# Tuning a minibinder against bacterial L-serine dehydratase

The starting design was a 64-residue minibinder that sat with its fourth strand paired against a strand of bacterial L-serine dehydratase.

Target sequence: MNVFDIMGPVMVGPSSSHTAGAVKIGYTARKLMREEIKEAKIFLHGSFLLTGKGHGTDKALIAGLLGMMPDDERIPDSFSYAKERGLEYDFAGIELRSAHPNSVLMQLVGEKGNKMEIIASSIGGSSIVINQIDGVEADITAAYPTLVIKNVDKPGHVSMVTSLLSKHSINIATMKIQRDKRGGNAVMIIECDQELPGEVLELLGNAEGVKKVTYINAVEA

Starting binder: GKLTKEEYRALVEDVRQALIEAEKAGRGKFTEEPRESDDSPTIFRLGKRTFTVYLDGVITFEMN

Predicted starting complex, target first:
Amino acid sequence: MNVFDIMGPVMVGPSSSHTAGAVKIGYTARKLMREEIKEAKIFLHGSFLLTGKGHGTDKALIAGLLGMMPDDERIPDSFSYAKERGLEYDFAGIELRSAHPNSVLMQLVGEKGNKMEIIASSIGGSSIVINQIDGVEADITAAYPTLVIKNVDKPGHVSMVTSLLSKHSINIATMKIQRDKRGGNAVMIIECDQELPGEVLELLGNAEGVKKVTYINAVEA
Amino acid sequence: GKLTKEEYRALVEDVRQALIEAEKAGRGKFTEEPRESDDSPTIFRLGKRTFTVYLDGVITFEMN
């Protein structure tokens, strides 16, 4: 039990795993969405549902979706800000098989009509993991600069990417590759130790078979 | 967290210079789309590729 789970109508806690982690989850989902979020269906699992589902954790998730950082003084008033910004939300319970107790599933709709579903966990302190994005296992910690690369599903792309990063003195912290069944593509998710300069991003985009790159700077609080 | 205006401008300039160098290397024609406001992302083109620099520091590119 952390200090930010105390009773009352307002909880302020940038250092709580149930508050700061939840804000980071929402904030990271917003960065992945890259547009204002219009609707959010939020399904709380385990400890998030049972012990942290009070007004603190729910407000923290909404705060993050609105773009607030974990230390934002406005977090206790997040529902009011959501109303102002036209963010409609709903909370429910869910049981996620084999998930961390502090997990949430969010189904998001942006103002442009784009949809995204994520599963995310607050794993201690203010550390988080984005476990899945649209059913694809991601395991993004949001603590690292992150590349998401969509490429043609053919040999050579891993070698090209790793060689380019190595040449520019960029260390890979984690790397995942999964097939995207729609059109013979693969998705490569790479967490790096260093921020990537524009030159590296351009060279990645110039590589044969690379269709899309999304670069996400680290979430710093 | 959020990028200041100065940090955003530096990020945009880093990308712009990389694309100008790519044009010099023959990798496409570089253009920059006019922005509607200071709240709009910066959009560059290099040949058939579109590079977008978002205000929160996210950078994407796509083949058109």

Binder I59, F61 and M63 made backbone hydrogen bonds with target Y215, V213 and K211. Next to that pairing, binder L19, A22, L46 and F51 surrounded E202 on a target helix, while R27 and R49 formed salt bridges to it. Binder Y54 and V58 leaned on target R34, with V58 also reaching K31.

All structures and outcomes here were computed, and none was measured experimentally. Each round was compared with the baseline, meaning the best design up to that point.

## Round 1: R49→E

For this binder, R49→E was predicted to hinder binding severely. From strand 3, the arginine had formed a salt bridge with target E202 and hydrogen bonds with N206 and the G205 backbone. The variant could not be placed reliably, plausibly because glutamate gave up those interactions and brought a negative charge near E202.

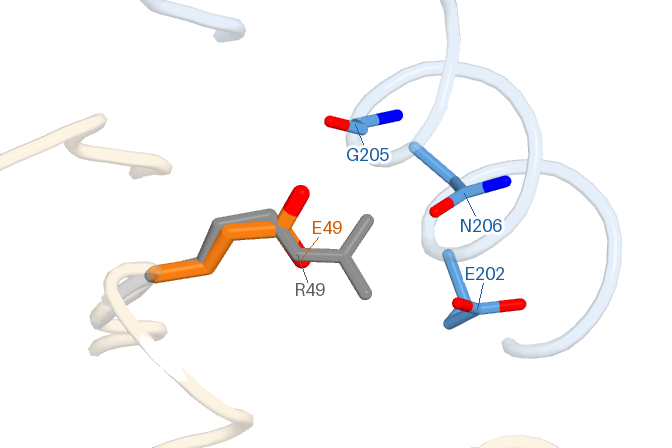
R49→E overlaid on the earlier pose near target E202, G205 and N206, with the old side chain gray, the new one orange and target residues blue. In every panel, a dashed line is a polar contact in that particular model; the text counts only contacts that most of the models share.

## Round 2: T60→D

T60→D greatly improved predicted target engagement relative to the baseline. Threonine on strand 4 had simply rested against target T214. Aspartate hydrogen-bonded to it and added a salt bridge with target R34, so it probably paid off by tying the paired strand to a nearby positive charge. The mutation was carried forward.

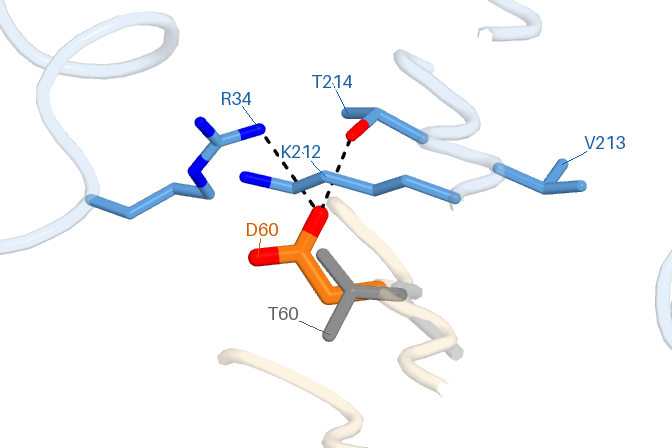
T60→D with target R34, K212, V213 and T214.

## Round 3: R49→H

Computed against the baseline, R49→H was strongly negative for binding. Arginine had engaged target E202, G205 and N206, whereas histidine left no dependable pose. Being shorter and mostly uncharged, it likely could not reproduce that network. R49 stayed.

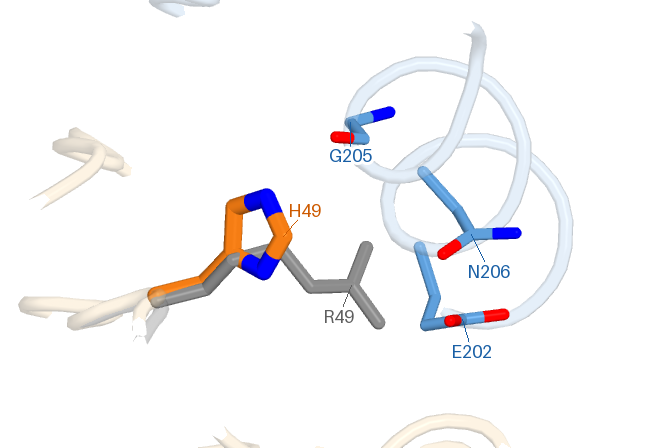
R49→H overlaid on the earlier pose, beside target E202, G205 and N206.

## Round 4: E21→K, D56→L, M63→K

Together, E21→K, D56→L and M63→K were predicted to help binding a great deal. On helix 1, K21 formed a salt bridge with target E199, where glutamate had made no lasting contact. In a loop, L56 extended the aspartate's contact with target K31 to R30, presumably using their aliphatic stems. On strand 4, methionine had only grazed target K211, but K63 hydrogen-bonded to the backbone of A207 and V210.

Elsewhere, binder G57 gained a backbone hydrogen bond with target N217, and binder K2 and D60 picked up target M69 and K212, respectively. All three mutations entered the baseline, though none could be credited individually.

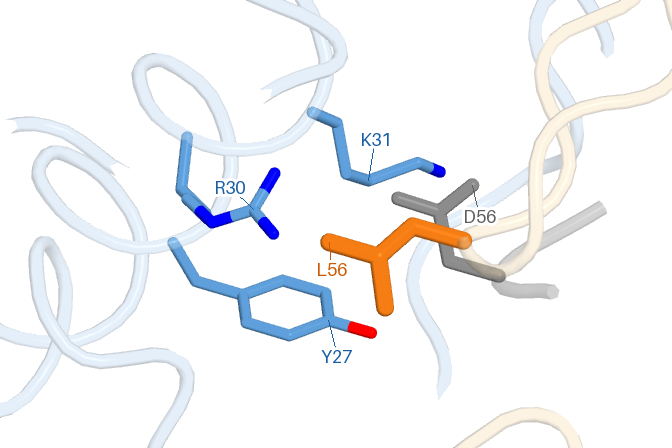
D56→L with target Y27, R30 and K31.

## Round 5: L19→A, L56→I, F61→H

With L19→A, L56→I and F61→H, modelled engagement fell far below the baseline. The original residues had contacted target E202, the R30/K31 pair and the V213 backbone, respectively. Reduced packing or a polar ring on the paired strand might have been responsible, but there was no trustworthy structure to check. The set was dropped.

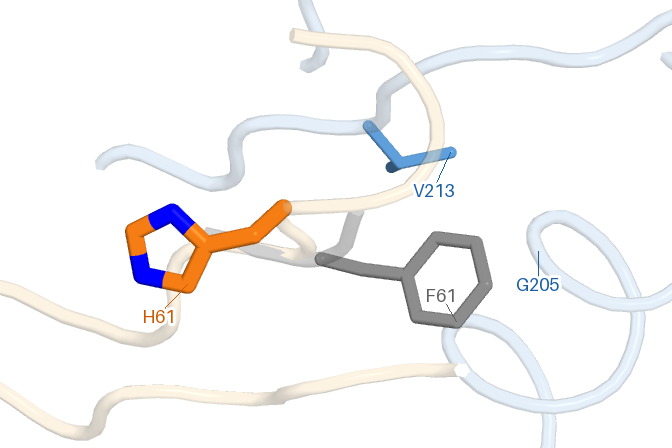
F61→H overlaid on the earlier pose, near target G205 and V213.

## Round 6: K2→Q, L19→H, K63→D

The computed outcome of K2→Q, L19→H and K63→D was strongly negative for binding. Q2 lost the lysine's hydrogen bond to the target G67 backbone and only brushed that area, while H19 no longer held against target E202. D63, whose carboxylate cannot donate hydrogen bonds, lost those to target A207 and V210. Binder R49 also traded its E202 salt bridge for other backbone contacts. Any of these could have mattered, and nothing was kept.

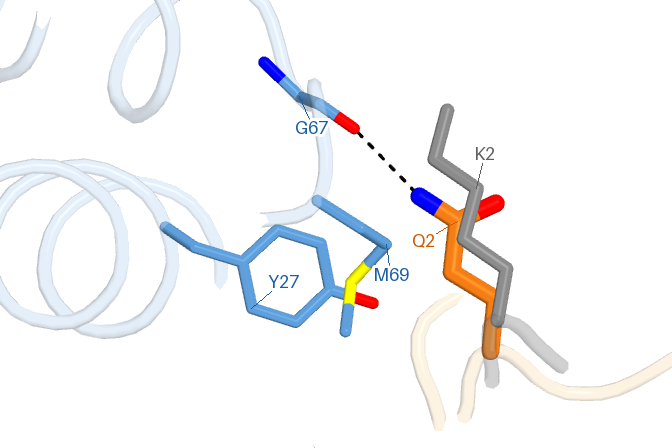
K2→Q with target Y27, G67 and M69.

## Round 7: A22→S, R49→F, F61→L

For this binder, A22→S, R49→F and F61→L were expected to hinder binding. S22 added a hydrogen bond to target E202, and L61 touched G205 while preserving the strand pairing. F49 also lay against G205, but without arginine's salt bridge and backbone hydrogen bond to E202. Given rounds 1 and 3, that loss was the likeliest cause. The baseline stood.

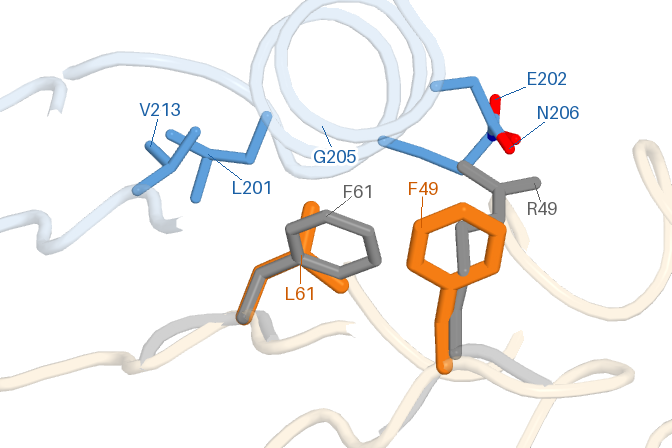
F61→L and R49→F with target L201, E202, G205, N206 and V213.

## Round 8: D60→E

D60→E sharply reduced predicted engagement. Glutamate kept the salt bridge to target R34 and the hydrogen bond to T214, and even added a salt bridge to K212, so the contacts did not explain the result. The longer side chain may have fitted less comfortably. D60 was retained.

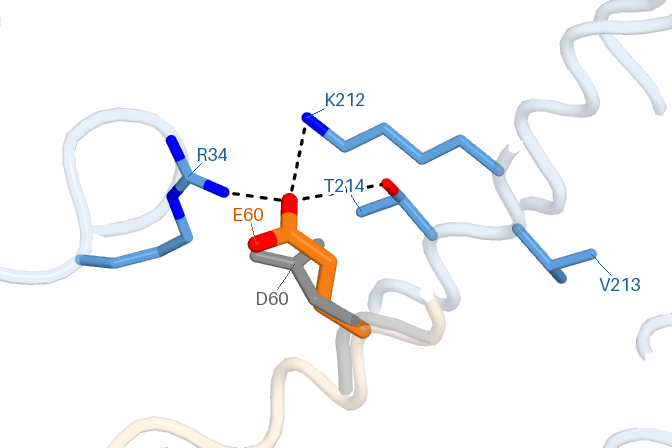
D60→E with target R34, K212, V213 and T214.

## Round 9: V58→F

Against the baseline, V58→F was computed to be very unfavorable for binding. On strand 4, valine had nestled among target K31, R34 and I216. Phenylalanine reached L32 as well, but binder D60 lost touch with target K212. The ring may have crowded the site enough to disturb the strand, and valine stayed.

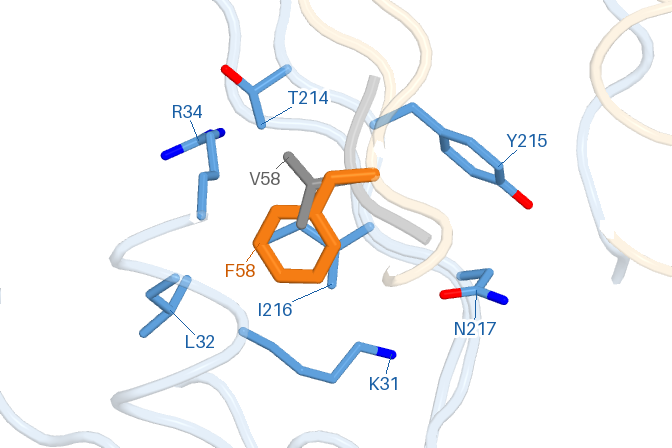
V58→F among target K31, L32, R34 and I216.

## Round 10: L46→A, Y54→F, I59→Q

L46→A, Y54→F and I59→Q were jointly predicted to hurt binding badly. L46 on strand 2 had contacted target E202, Y54 had met R34, and I59 had packed against L201 and Y215. No credible pose emerged. Polar glutamine at a hydrophobic contact was a reasonable suspect, as was the shortened residue 46. The set was discarded.

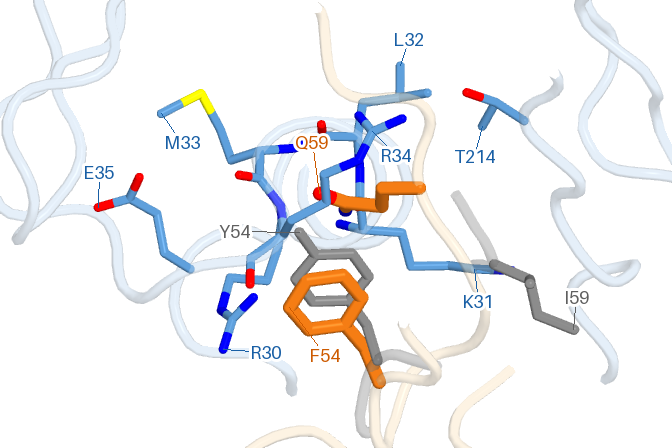
I59→Q and Y54→F overlaid on the earlier pose, with target R30 through E35 and T214.

## Round 11: K2→P

After K2→P, modelled engagement was comparable to the baseline. Proline in the N-terminal loop kept the contact with target M69 but lost the hydrogen bond to the G67 backbone, suggesting that this bond contributed little. The baseline kept K2.

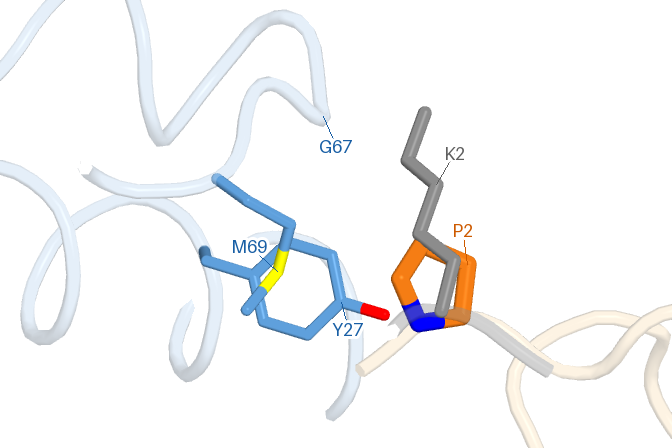
K2→P with target Y27, G67 and M69.

## Round 12: F61→V

Computed against the baseline, F61→V was positive for binding. Valine preserved the backbone hydrogen bond with target V213 and now packed against that residue too. Binder R49 gained contact with target G205, while binder R27 lost N206. A compact, β-branched side chain probably suited this paired strand better than the ring, and V61 was carried forward.

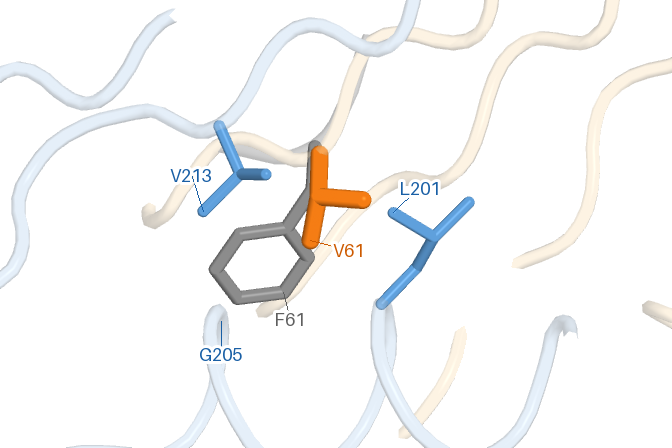
F61→V with target L201, G205 and V213.

## Round 13: D14→Q, Y54→Q, L56→R

The combination of D14→Q, Y54→Q and L56→R was expected to weaken binding greatly. D14 on helix 1 had hydrogen-bonded to the target G198 backbone, while Y54 and L56 had covered target R34, R30 and K31. Arginine might have been repelled by that basic patch, but the variant's placement was too uncertain to tell. None was adopted.

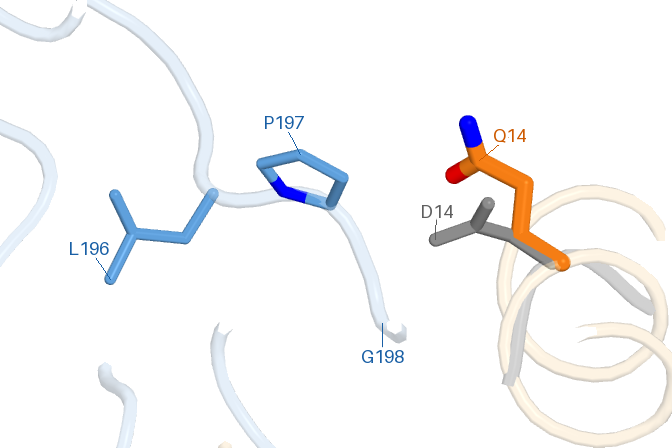
D14→Q overlaid on the earlier pose, beside target L196, P197 and G198.

## Round 14: L19→I

L19→I left predicted engagement about level with the baseline. Binder residues 19 and 46 both lost steady contact with target E202, and V61 stopped packing against V213. In exchange, binder R27 regained target N206 and K63 made a backbone hydrogen bond with K211. These changes may have cancelled out, and L19 remained.

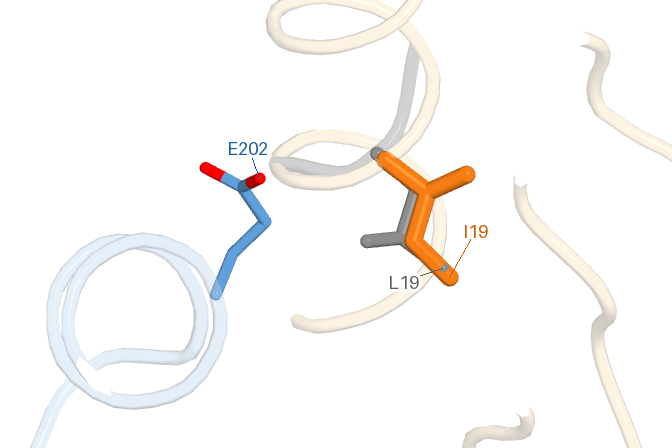
L19→I beside target E202.

## Round 15: R27→E, E62→G, K63→F

R27→E, E62→G and K63→F came out strongly negative for computed binding. The loop's salt bridge from R27 to target E202 disappeared, along with E62's packing against K212 and K63's hydrogen bonds to A207 and V210. None of the replacements held a contact, and the binder shifted position. Charge reversal, a more flexible strand and a missing donor could each have contributed. The baseline was unchanged.

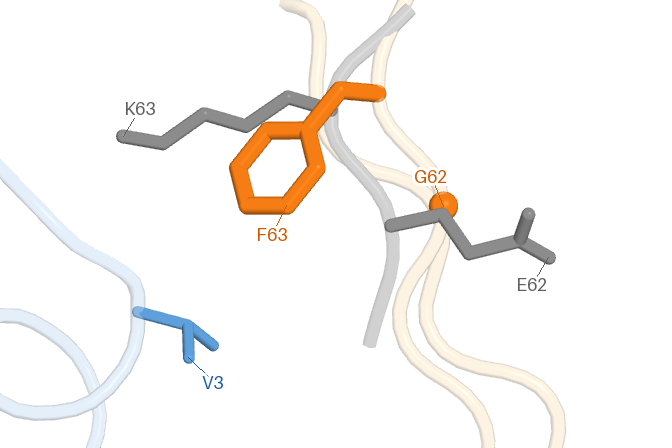
K63→F and E62→G with target V3, the old binder overlaid on the new pose.

## Round 16: Y54→F

For this binder, Y54→F was predicted to be binding-neutral. Either ring on strand 3 lay against target R34, and binder L56 gained a contact with target Y27. The hydroxyl therefore seemed dispensable, which pointed toward the other two mutations in round 10. Y54 was kept.

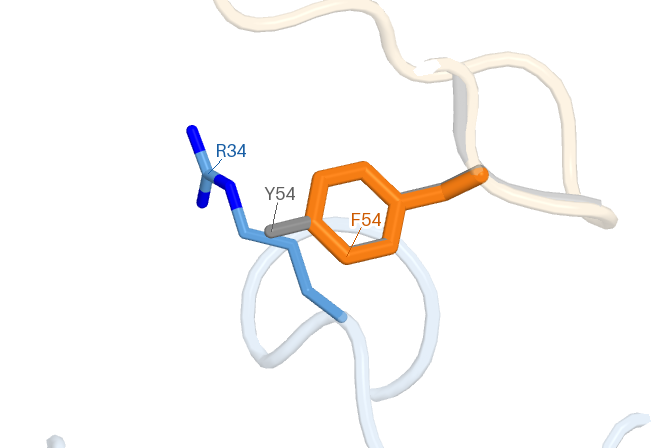
Y54→F beside target R34.

## The best design and what the target wants

The best design came from round 12 and carried E21→K, D56→L, T60→D, F61→V and M63→K. Its predicted binding was far better than the starting design's, and its interface was modelled with confidence.

Final binder: GKLTKEEYRALVEDVRQALIKAEKAGRGKFTEEPRESDDSPTIFRLGKRTFTVYLLGVIDVEKN

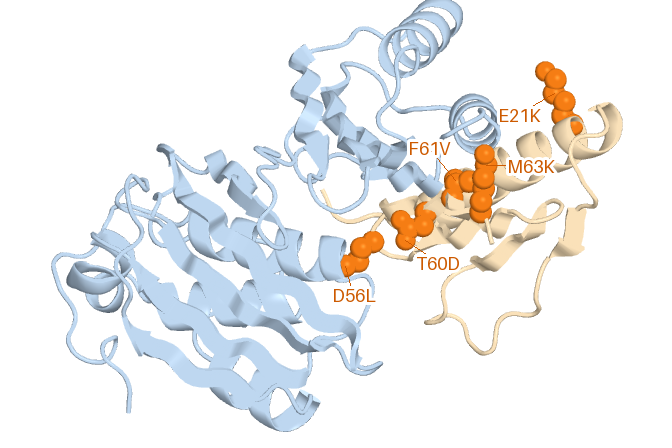
The final complex, with the target pale blue, the binder pale orange and side chains that differ from the start as orange spheres.

The predictions favored a binder strand paired with target V213, Y215 and N217, carrying β-branched hydrophobic residues at 58, 59 and 61 and an aspartate at 60 to meet target R34 and T214. Around target E202 they favored arginine, most clearly at binder position 49 and probably at 27. Lysines at 21 and 63 and leucine at 56 were also preferred, though only as a group. Proline at 2, isoleucine at 19 and phenylalanine at 54 were tolerated.

The clearest things to avoid were replacing binder R49, lengthening D60 to glutamate and putting a bulky ring at 58. The last two each added a contact yet greatly weakened predicted binding, so along this strand side-chain fit appeared to matter more than extra reach.